A tryptophan, with its broad ring and a nitrogen that can donate a hydrogen bond, is the most distinctive residue at this binding site on a DUF3283 family protein from Aeromonas. The binder is an 80-residue minibinder that meets the largely helical site with its first and third helices. All structures and binding effects described here are computed, and none has been measured.

Target sequence: MTFNLARLPEGDRQRVQLDKQAAYLVWQCRLGLASRADVAKAITQQPAEYQEYFRDRLNHYREVKGSHEQV

Starting binder sequence: SEAEDLIALSVLAINAILDSVRKNLGADDARSKRIVQQAKQKGRRKVVKFVAKGPSKKELAKFLKGLADELVDEVIAKIQ

The two are predicted to dock like this:
Amino acid sequence: MTFNLARLPEGDRQRVQLDKQAAYLVWQCRLGLASRADVAKAITQQPAEYQEYFRDRLNHYREVKGSHEQV
Amino acid sequence: SEAEDLIALSVLAINAILDSVRKNLGADDARSKRIVQQAKQKGRRKVVKFVAKGPSKKELAKFLKGLADELVDEVIAKIQ
């Protein structure tokens, strides 16, 4: 018997995973732990149907630190 | 200070993930917002405590990945 603490439709689950990956990657870049090449590679490794979403989330998370200036 | 900056950046990232998760679930009701706020408070306390130990940036990155996974799972479970 497996307890599933969370069940999502596959599309929602995939978007949640990509959001986590994008936020984590941006955070790594800000700390010097990842490079622009790492970001480009991560984008191309996503299924084609999710690459636009992933780019959007990366852009979103890049702007989070500047919220005072952008909102 | 550098520690304060690390905390701020780490908390900002986790909070943004949790907000995005709530939005992805379409959960805009007051209960769901409270669940996310509680997760944000838990995350902030854990980040502050961990950064106070003086971790390397790589140790902090590993910690944050695990913390984000934990908090996202908790939020999804409570909202669902």
């Amino acid at each position: 018997m497996t307890f599933n603490l969370a069940r999502l439709p596959e599309g929602d689950r995939q978007r949640v995973q990509l959001d986590k990956q994008a936020a984590y990657l941006v955070w790594q870049c800000r700390l010097g732990l990842a490079s622009r090449a790492d970001v480009a590679k991560a984008i191309t490794q996503q299924p084609a149907e999710y690459q636009e979403y992933f780019r959007d989330r990366l852009n979103h998370y890049r702007e989070v630190k500047g919220s005072h200036e952008q909102v | 200070s550098e520690a304060e900056d690390l905390i701020a950046l780490s908390v900002l990232a986790i909070n943004a993930i949790l907000d995005s998760v709530r939005k992805n679930l379409g959960a805009d009701d007051a209960r769901s917002k409270r669940i996310v706020q509680q997760a944000k408070q838990k995350g902030r306390r854990k980040v502050v405590k961990f950064v106070a130990k003086g971790p390397s940036k790589k140790e902090l990155a590993k910690f944050l990945k695990g913390l984000a996974d934990e908090l996202v799972d908790e939020v999804i479970a409570k909202i669902q």

Each mutant is compared with the parent sequence, meaning the best design up to that point. Replacements are always in the binder.

Does A to T at position 16, where the helix 1 alanine rests against target Y61 and V64, favour or disfavour binding?

Prediction: It disfavours binding. The mutant cannot be placed reliably on the target, so its contacts are unknown. Threonine branches at its beta carbon, next to the backbone, which may be awkward at a close-fitting helical position.

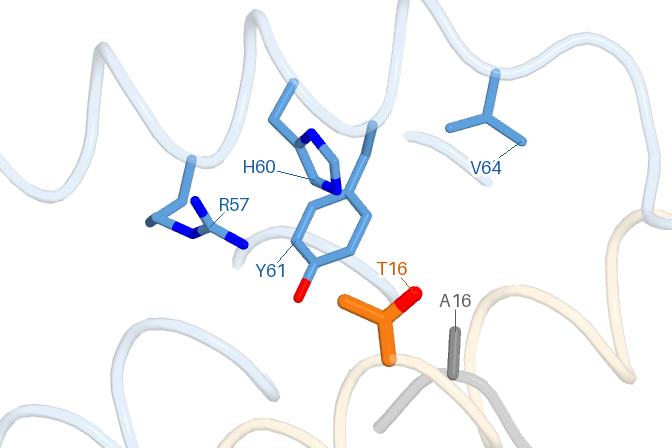
A to T at position 16, with the old side chain in gray, the new one in orange, and target R57, H60, Y61 and V64 in blue. Each close-up shows one of several predicted models, with close polar atoms joined by dashes; some don't hold up in repeat predictions, and the text doesn't count them.

Binder A61, on helix 3, lies against target W27. What is the impact of A to V at position 61 on binding strength?

Prediction: Binding strength is essentially unaffected, and the parent sequence stays. Valine touches target W27 and Q28, while target Y24 gains a backbone hydrogen bond with binder K65 and a contact with binder A68. However, binder L6 leaves target L31, and binder S10 loses its hydrogen bond to target W27. The gains on one helix may offset the losses on the other.

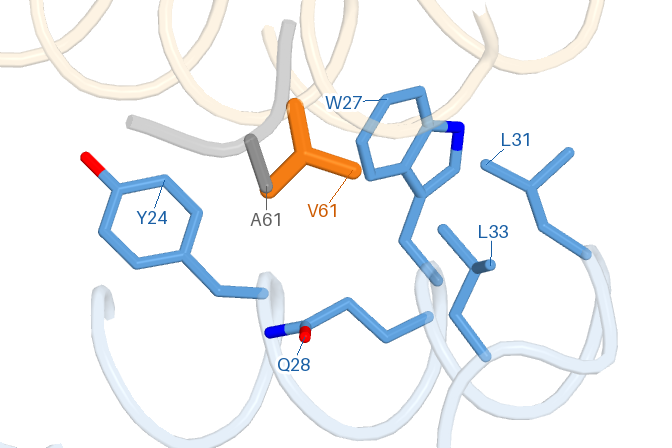
A to V at position 61, beside target Y24, W27, Q28, L31 and L33.

What is the binding outcome of A to V at position 16, the alanine that meets target Y61 and V64?

Prediction: Impaired binding. Valine touches the same target residues, so the contacts alone do not explain the decline. It shares threonine's branched shape, which suggests that this position prefers the small size or strong helical tendency of alanine.

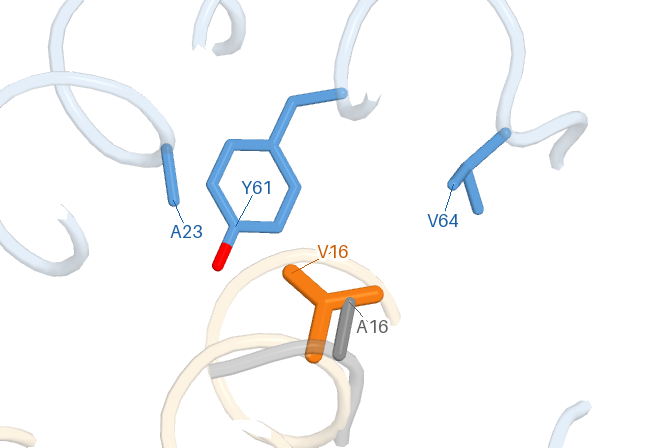
A to V at position 16, with target A23, Y61 and V64.

Binder V72, on helix 3, touches target K20. Does V to E at position 72 strengthen how the binder holds onto the target?

Prediction: No, binding gets weaker. No dependable bound arrangement emerges. Although glutamate could in principle pair with a lysine, a compact nonpolar group may be a better neighbour for the hydrocarbon stem of this one.

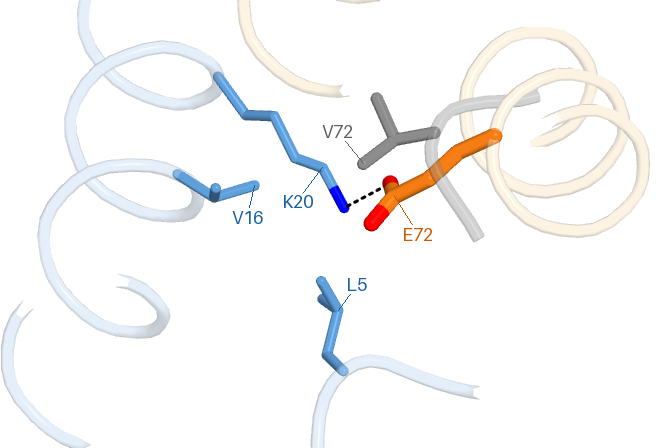
V to E at position 72, near target L5, V16 and K20.

Does S to L at position 20, replacing a helix 1 serine that hydrogen-bonds to target D19, favour or disfavour binding?

Prediction: It strongly disfavours binding. The binder's placement becomes uncertain. Leucine cannot supply the serine's hydrogen bond, and it probably crowds a polar spot suited to a short side chain.

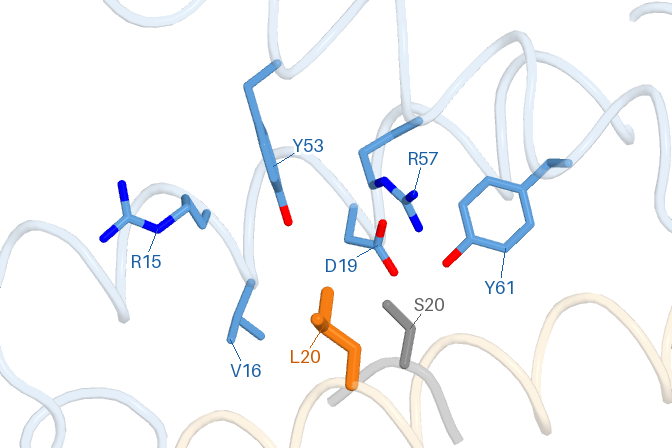
S to L at position 20, among target residues including D19, Y53, R57 and Y61.

How does V to Y at position 72, the valine next to target K20, affect binding strength?

Prediction: Binding strength decreases. The modelled complex is too uncertain to assign contacts to the tyrosine. Since glutamate also fares worse here, the common difficulty may be a side chain longer and more polar than valine.

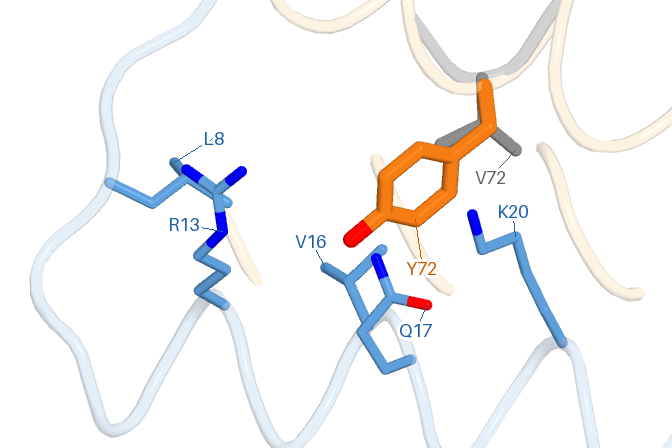
V to Y at position 72, overlaid on the parent's pose, with target L8, R13, V16, Q17 and K20.

Binder L6, near the start of helix 1, leans on target L31. What binding outcome follows from L to F at position 6?

Prediction: Impaired binding. The mutant has no well-defined position on the target. Both side chains are hydrophobic, so shape is a plausible cause, with the rigid ring fitting less easily than leucine.

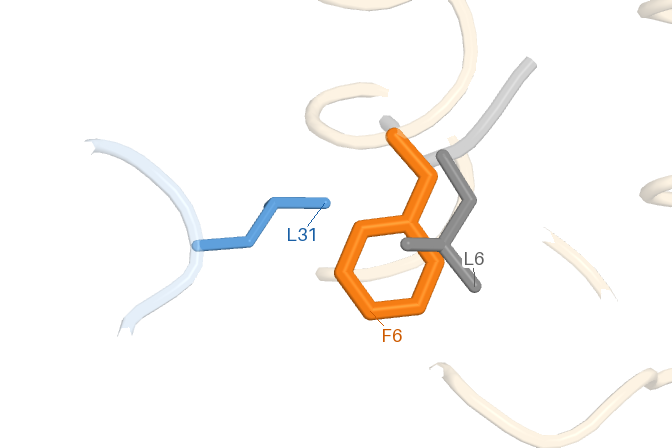
L to F at position 6, next to target L31.

Binder D69, on helix 3, forms a salt bridge with target K20. Does D to W at position 69 tighten the binder's hold?

Prediction: No, binding gets much weaker. The binder no longer docks convincingly. The replacement takes away the lysine's negative partner and adds a very large ring, and either change could contribute.

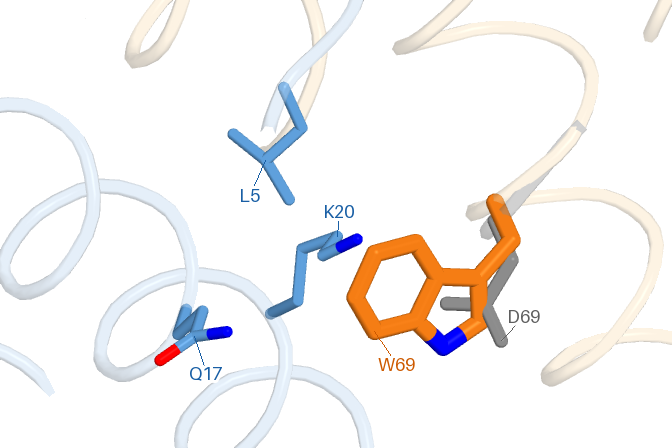
D to W at position 69, with target L5, Q17 and K20.

Is binding favoured or disfavoured by I to F at position 76, where the isoleucine late in helix 3 contacts target A6 and L8?

Prediction: Binding is disfavoured. Phenylalanine makes no consistent contact with the target. Its flat ring seems unable to reproduce the isoleucine's fit against this stretch near the target's N terminus.

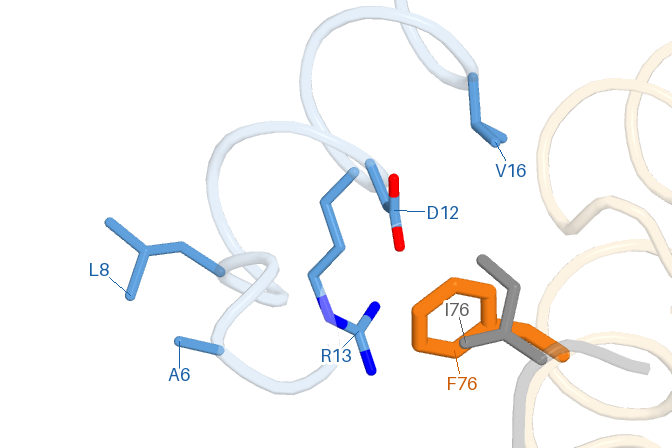
I to F at position 76, near target A6, L8, D12, R13 and V16.

Binder L9, on helix 1, lies along target K65. What does L to I at position 9 do to binding strength?

Prediction: Binding strength decreases. Isoleucine contacts target W27 and R30 instead of K65. That exchange does not by itself explain the result, though moving the branch closer to the backbone may suit the helix less well.

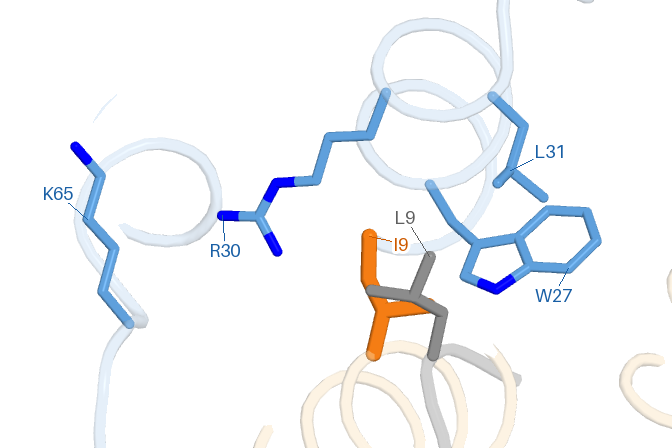
L to I at position 9, with target W27, R30, L31 and K65.

What is the binding outcome of S to K at position 20, the serine hydrogen-bonded to target D19?

Prediction: Severely impaired binding. No trustworthy complex forms in the model, despite the possibility of pairing lysine with the aspartate. Taken with the leucine mutant, this suggests that the position needs a small hydrogen-bonding group. Repulsion from nearby target R57 could add to lysine's difficulty.

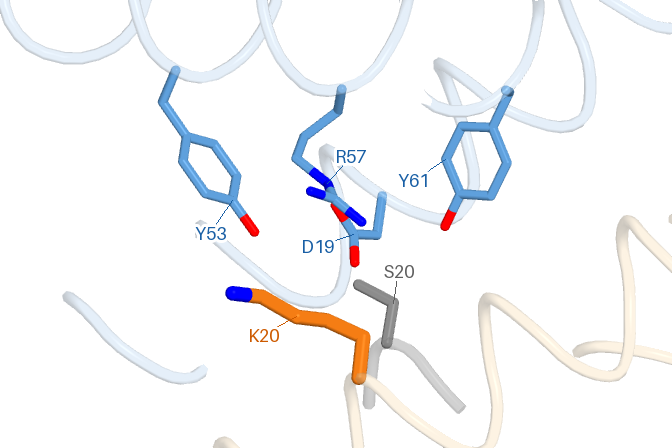
S to K at position 20, beside target D19, Y53, R57 and Y61.

Does V to M at position 72, where valine meets target K20, strengthen the binder's grip?

Prediction: No, binding gets weaker. Methionine still touches target K20, but the binder shifts: its A61 gains a backbone hydrogen bond with target Y24, and its V21 loses contact with target V16. Glutamate, tyrosine and methionine differ in chemistry but are all longer than valine, so limited room is a reasonable inference.

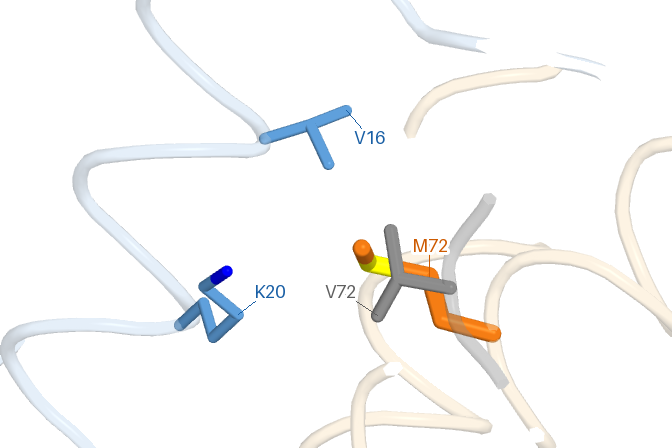
V to M at position 72, with target V16 and K20.

Binder I17, on helix 1, sits against target K20 and A23. Does I to L at position 17 favour or disfavour binding?

Prediction: It strongly favours binding, and this mutant replaces the starting design as the parent sequence. Leucine keeps the isoleucine's partners and also reaches target D19 and Y61, while binder Q80 comes to touch target L8. The two side chains are the same size, so the gain probably comes from shape. Branching farther from the backbone suits a helix and may let leucine cover more of the target surface.

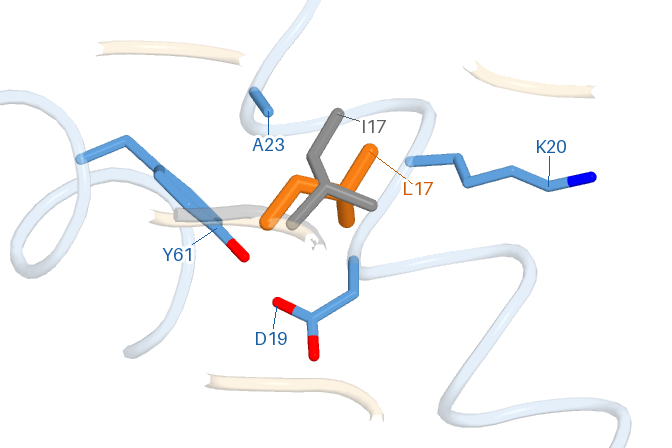
I to L at position 17, among target D19, K20, A23 and Y61.

What is the impact on binding strength of L to F at position 17, where leucine contacts target D19, K20, A23 and Y61?

Prediction: Binding strength increases, and F17 is carried forward. The ring lies on target V16, D19 and K20, and binder A61 gains a contact with target Y24. Meanwhile, binder N24 loses a hydrogen bond to target Y53, and binder V72 and Q80 part from target K20 and L8, respectively. A broad ring fitting along the target helix may outweigh these losses, although the contacts do not settle the matter.

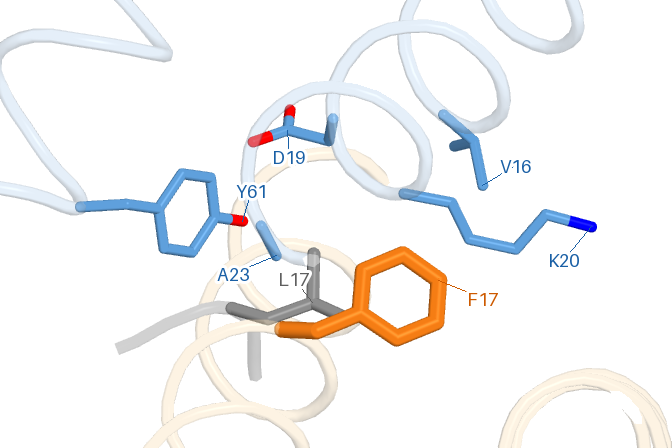
L to F at position 17, with target V16, D19, K20, A23 and Y61.

Binder N24, near the end of helix 1, hydrogen-bonds to target D19. How does binding fare with N to I at position 24?

Prediction: Improved binding, so I24 joins F17 in the parent sequence. Isoleucine gives up the hydrogen bond and nestles against target D12, R15 and V16, while binder S20 gains a hydrogen bond to target Y61. The target's valine and the carbon portions of its charged neighbours appear to offer a useful nonpolar surface.

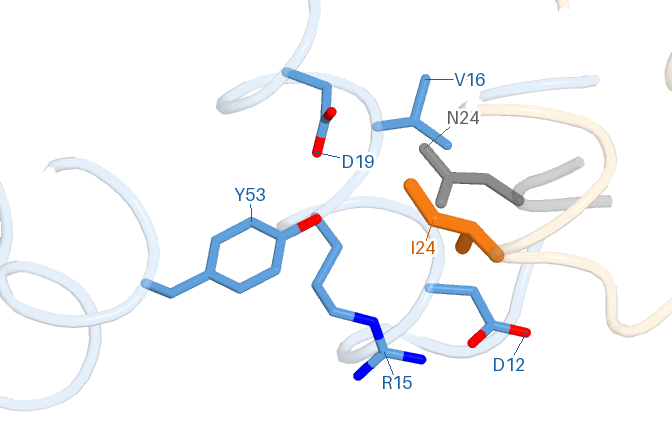
N to I at position 24, near target D12, R15, V16, D19 and Y53.

Does I to D at position 24, replacing the isoleucine that rests on target D12, R15 and V16, strengthen the binder's hold?

Prediction: No, binding gets much weaker, and I24 stays. Aspartate hydrogen-bonds to target Y53 but brings its negative charge close to target D19. Binder S20 loses its hydrogen bond to that same D19, and binder L9 loses contact with target R30 and L31. Charge repulsion, added to the loss of nonpolar packing, is the likely cause.

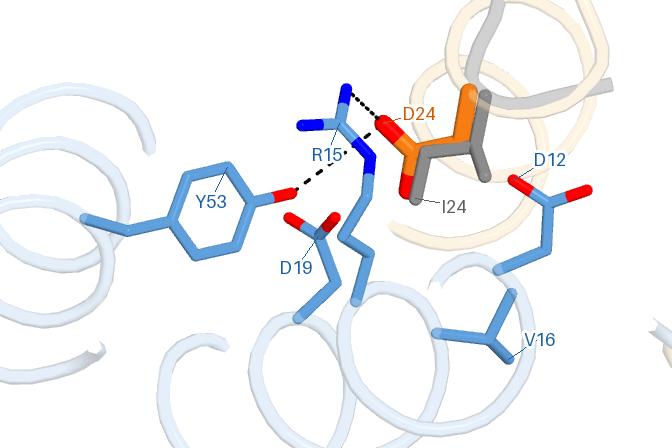
I to D at position 24, with target D12, R15, V16, D19 and Y53.

Binder S10, on helix 1, hydrogen-bonds to target W27. Does S to I at position 10 favour or disfavour binding?

Prediction: It strongly disfavours binding, and the serine is retained. Isoleucine touches target L31 and cannot form the hydrogen bond. Contacts change along the helix: binder L9 moves from target R30 and L31 to target K65, binder I14 meets target W27, binder F17 reaches target Y61, and binder A16 leaves target V64. The small serine and its hydrogen bond may therefore help set how the whole helix lies.

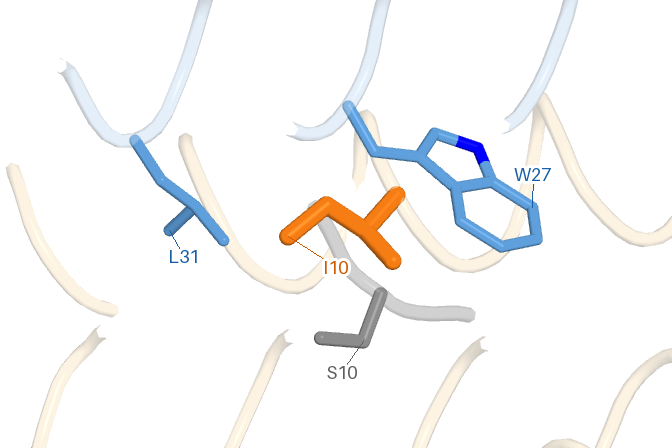
S to I at position 10, beside target W27 and L31.

Which design comes out best overall? It carries I to F at position 17 and N to I at position 24. It is predicted to bind far better than the starting design, and its interface is modelled with confidence.

Final binder sequence: SEAEDLIALSVLAINAFLDSVRKILGADDARSKRIVQQAKQKGRRKVVKFVAKGPSKKELAKFLKGLADELVDEVIAKIQ

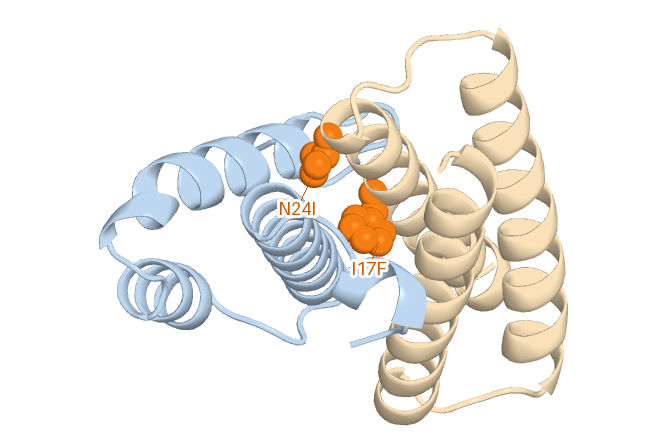
The whole final complex, with the target in pale blue, the binder in pale orange and the side chains that differ from the start, F17 and I24, as orange spheres.

What does this target want from a binder? The predictions favour hydrophobic side chains from helix 1 lying along the target helix between D12 and K20. At binder position 17, phenylalanine does best, followed by leucine and then isoleucine. At position 24, isoleucine is preferred to asparagine. They also favour keeping specific polar partners: binder S10 for target W27, binder S20 for target D19, R57 and Y61, and binder D69 for target K20.

In the final model, binder A13, L60, A61 and L64 gather around target W27. Of these, only position 61 is varied, and it tolerates valine without benefit. Elsewhere on the binder, the predictions favour small alanine at 16, compact valine at 72, leucine at 6 and 9, and isoleucine at 76. They argue against a negative charge at 24, larger side chains in place of the serines at 10 and 20, and trading the aspartate at 69 for tryptophan. Smaller predicted penalties come with beta-branched residues at 9 and 16, longer side chains at 72, and phenylalanine at 6 or 76.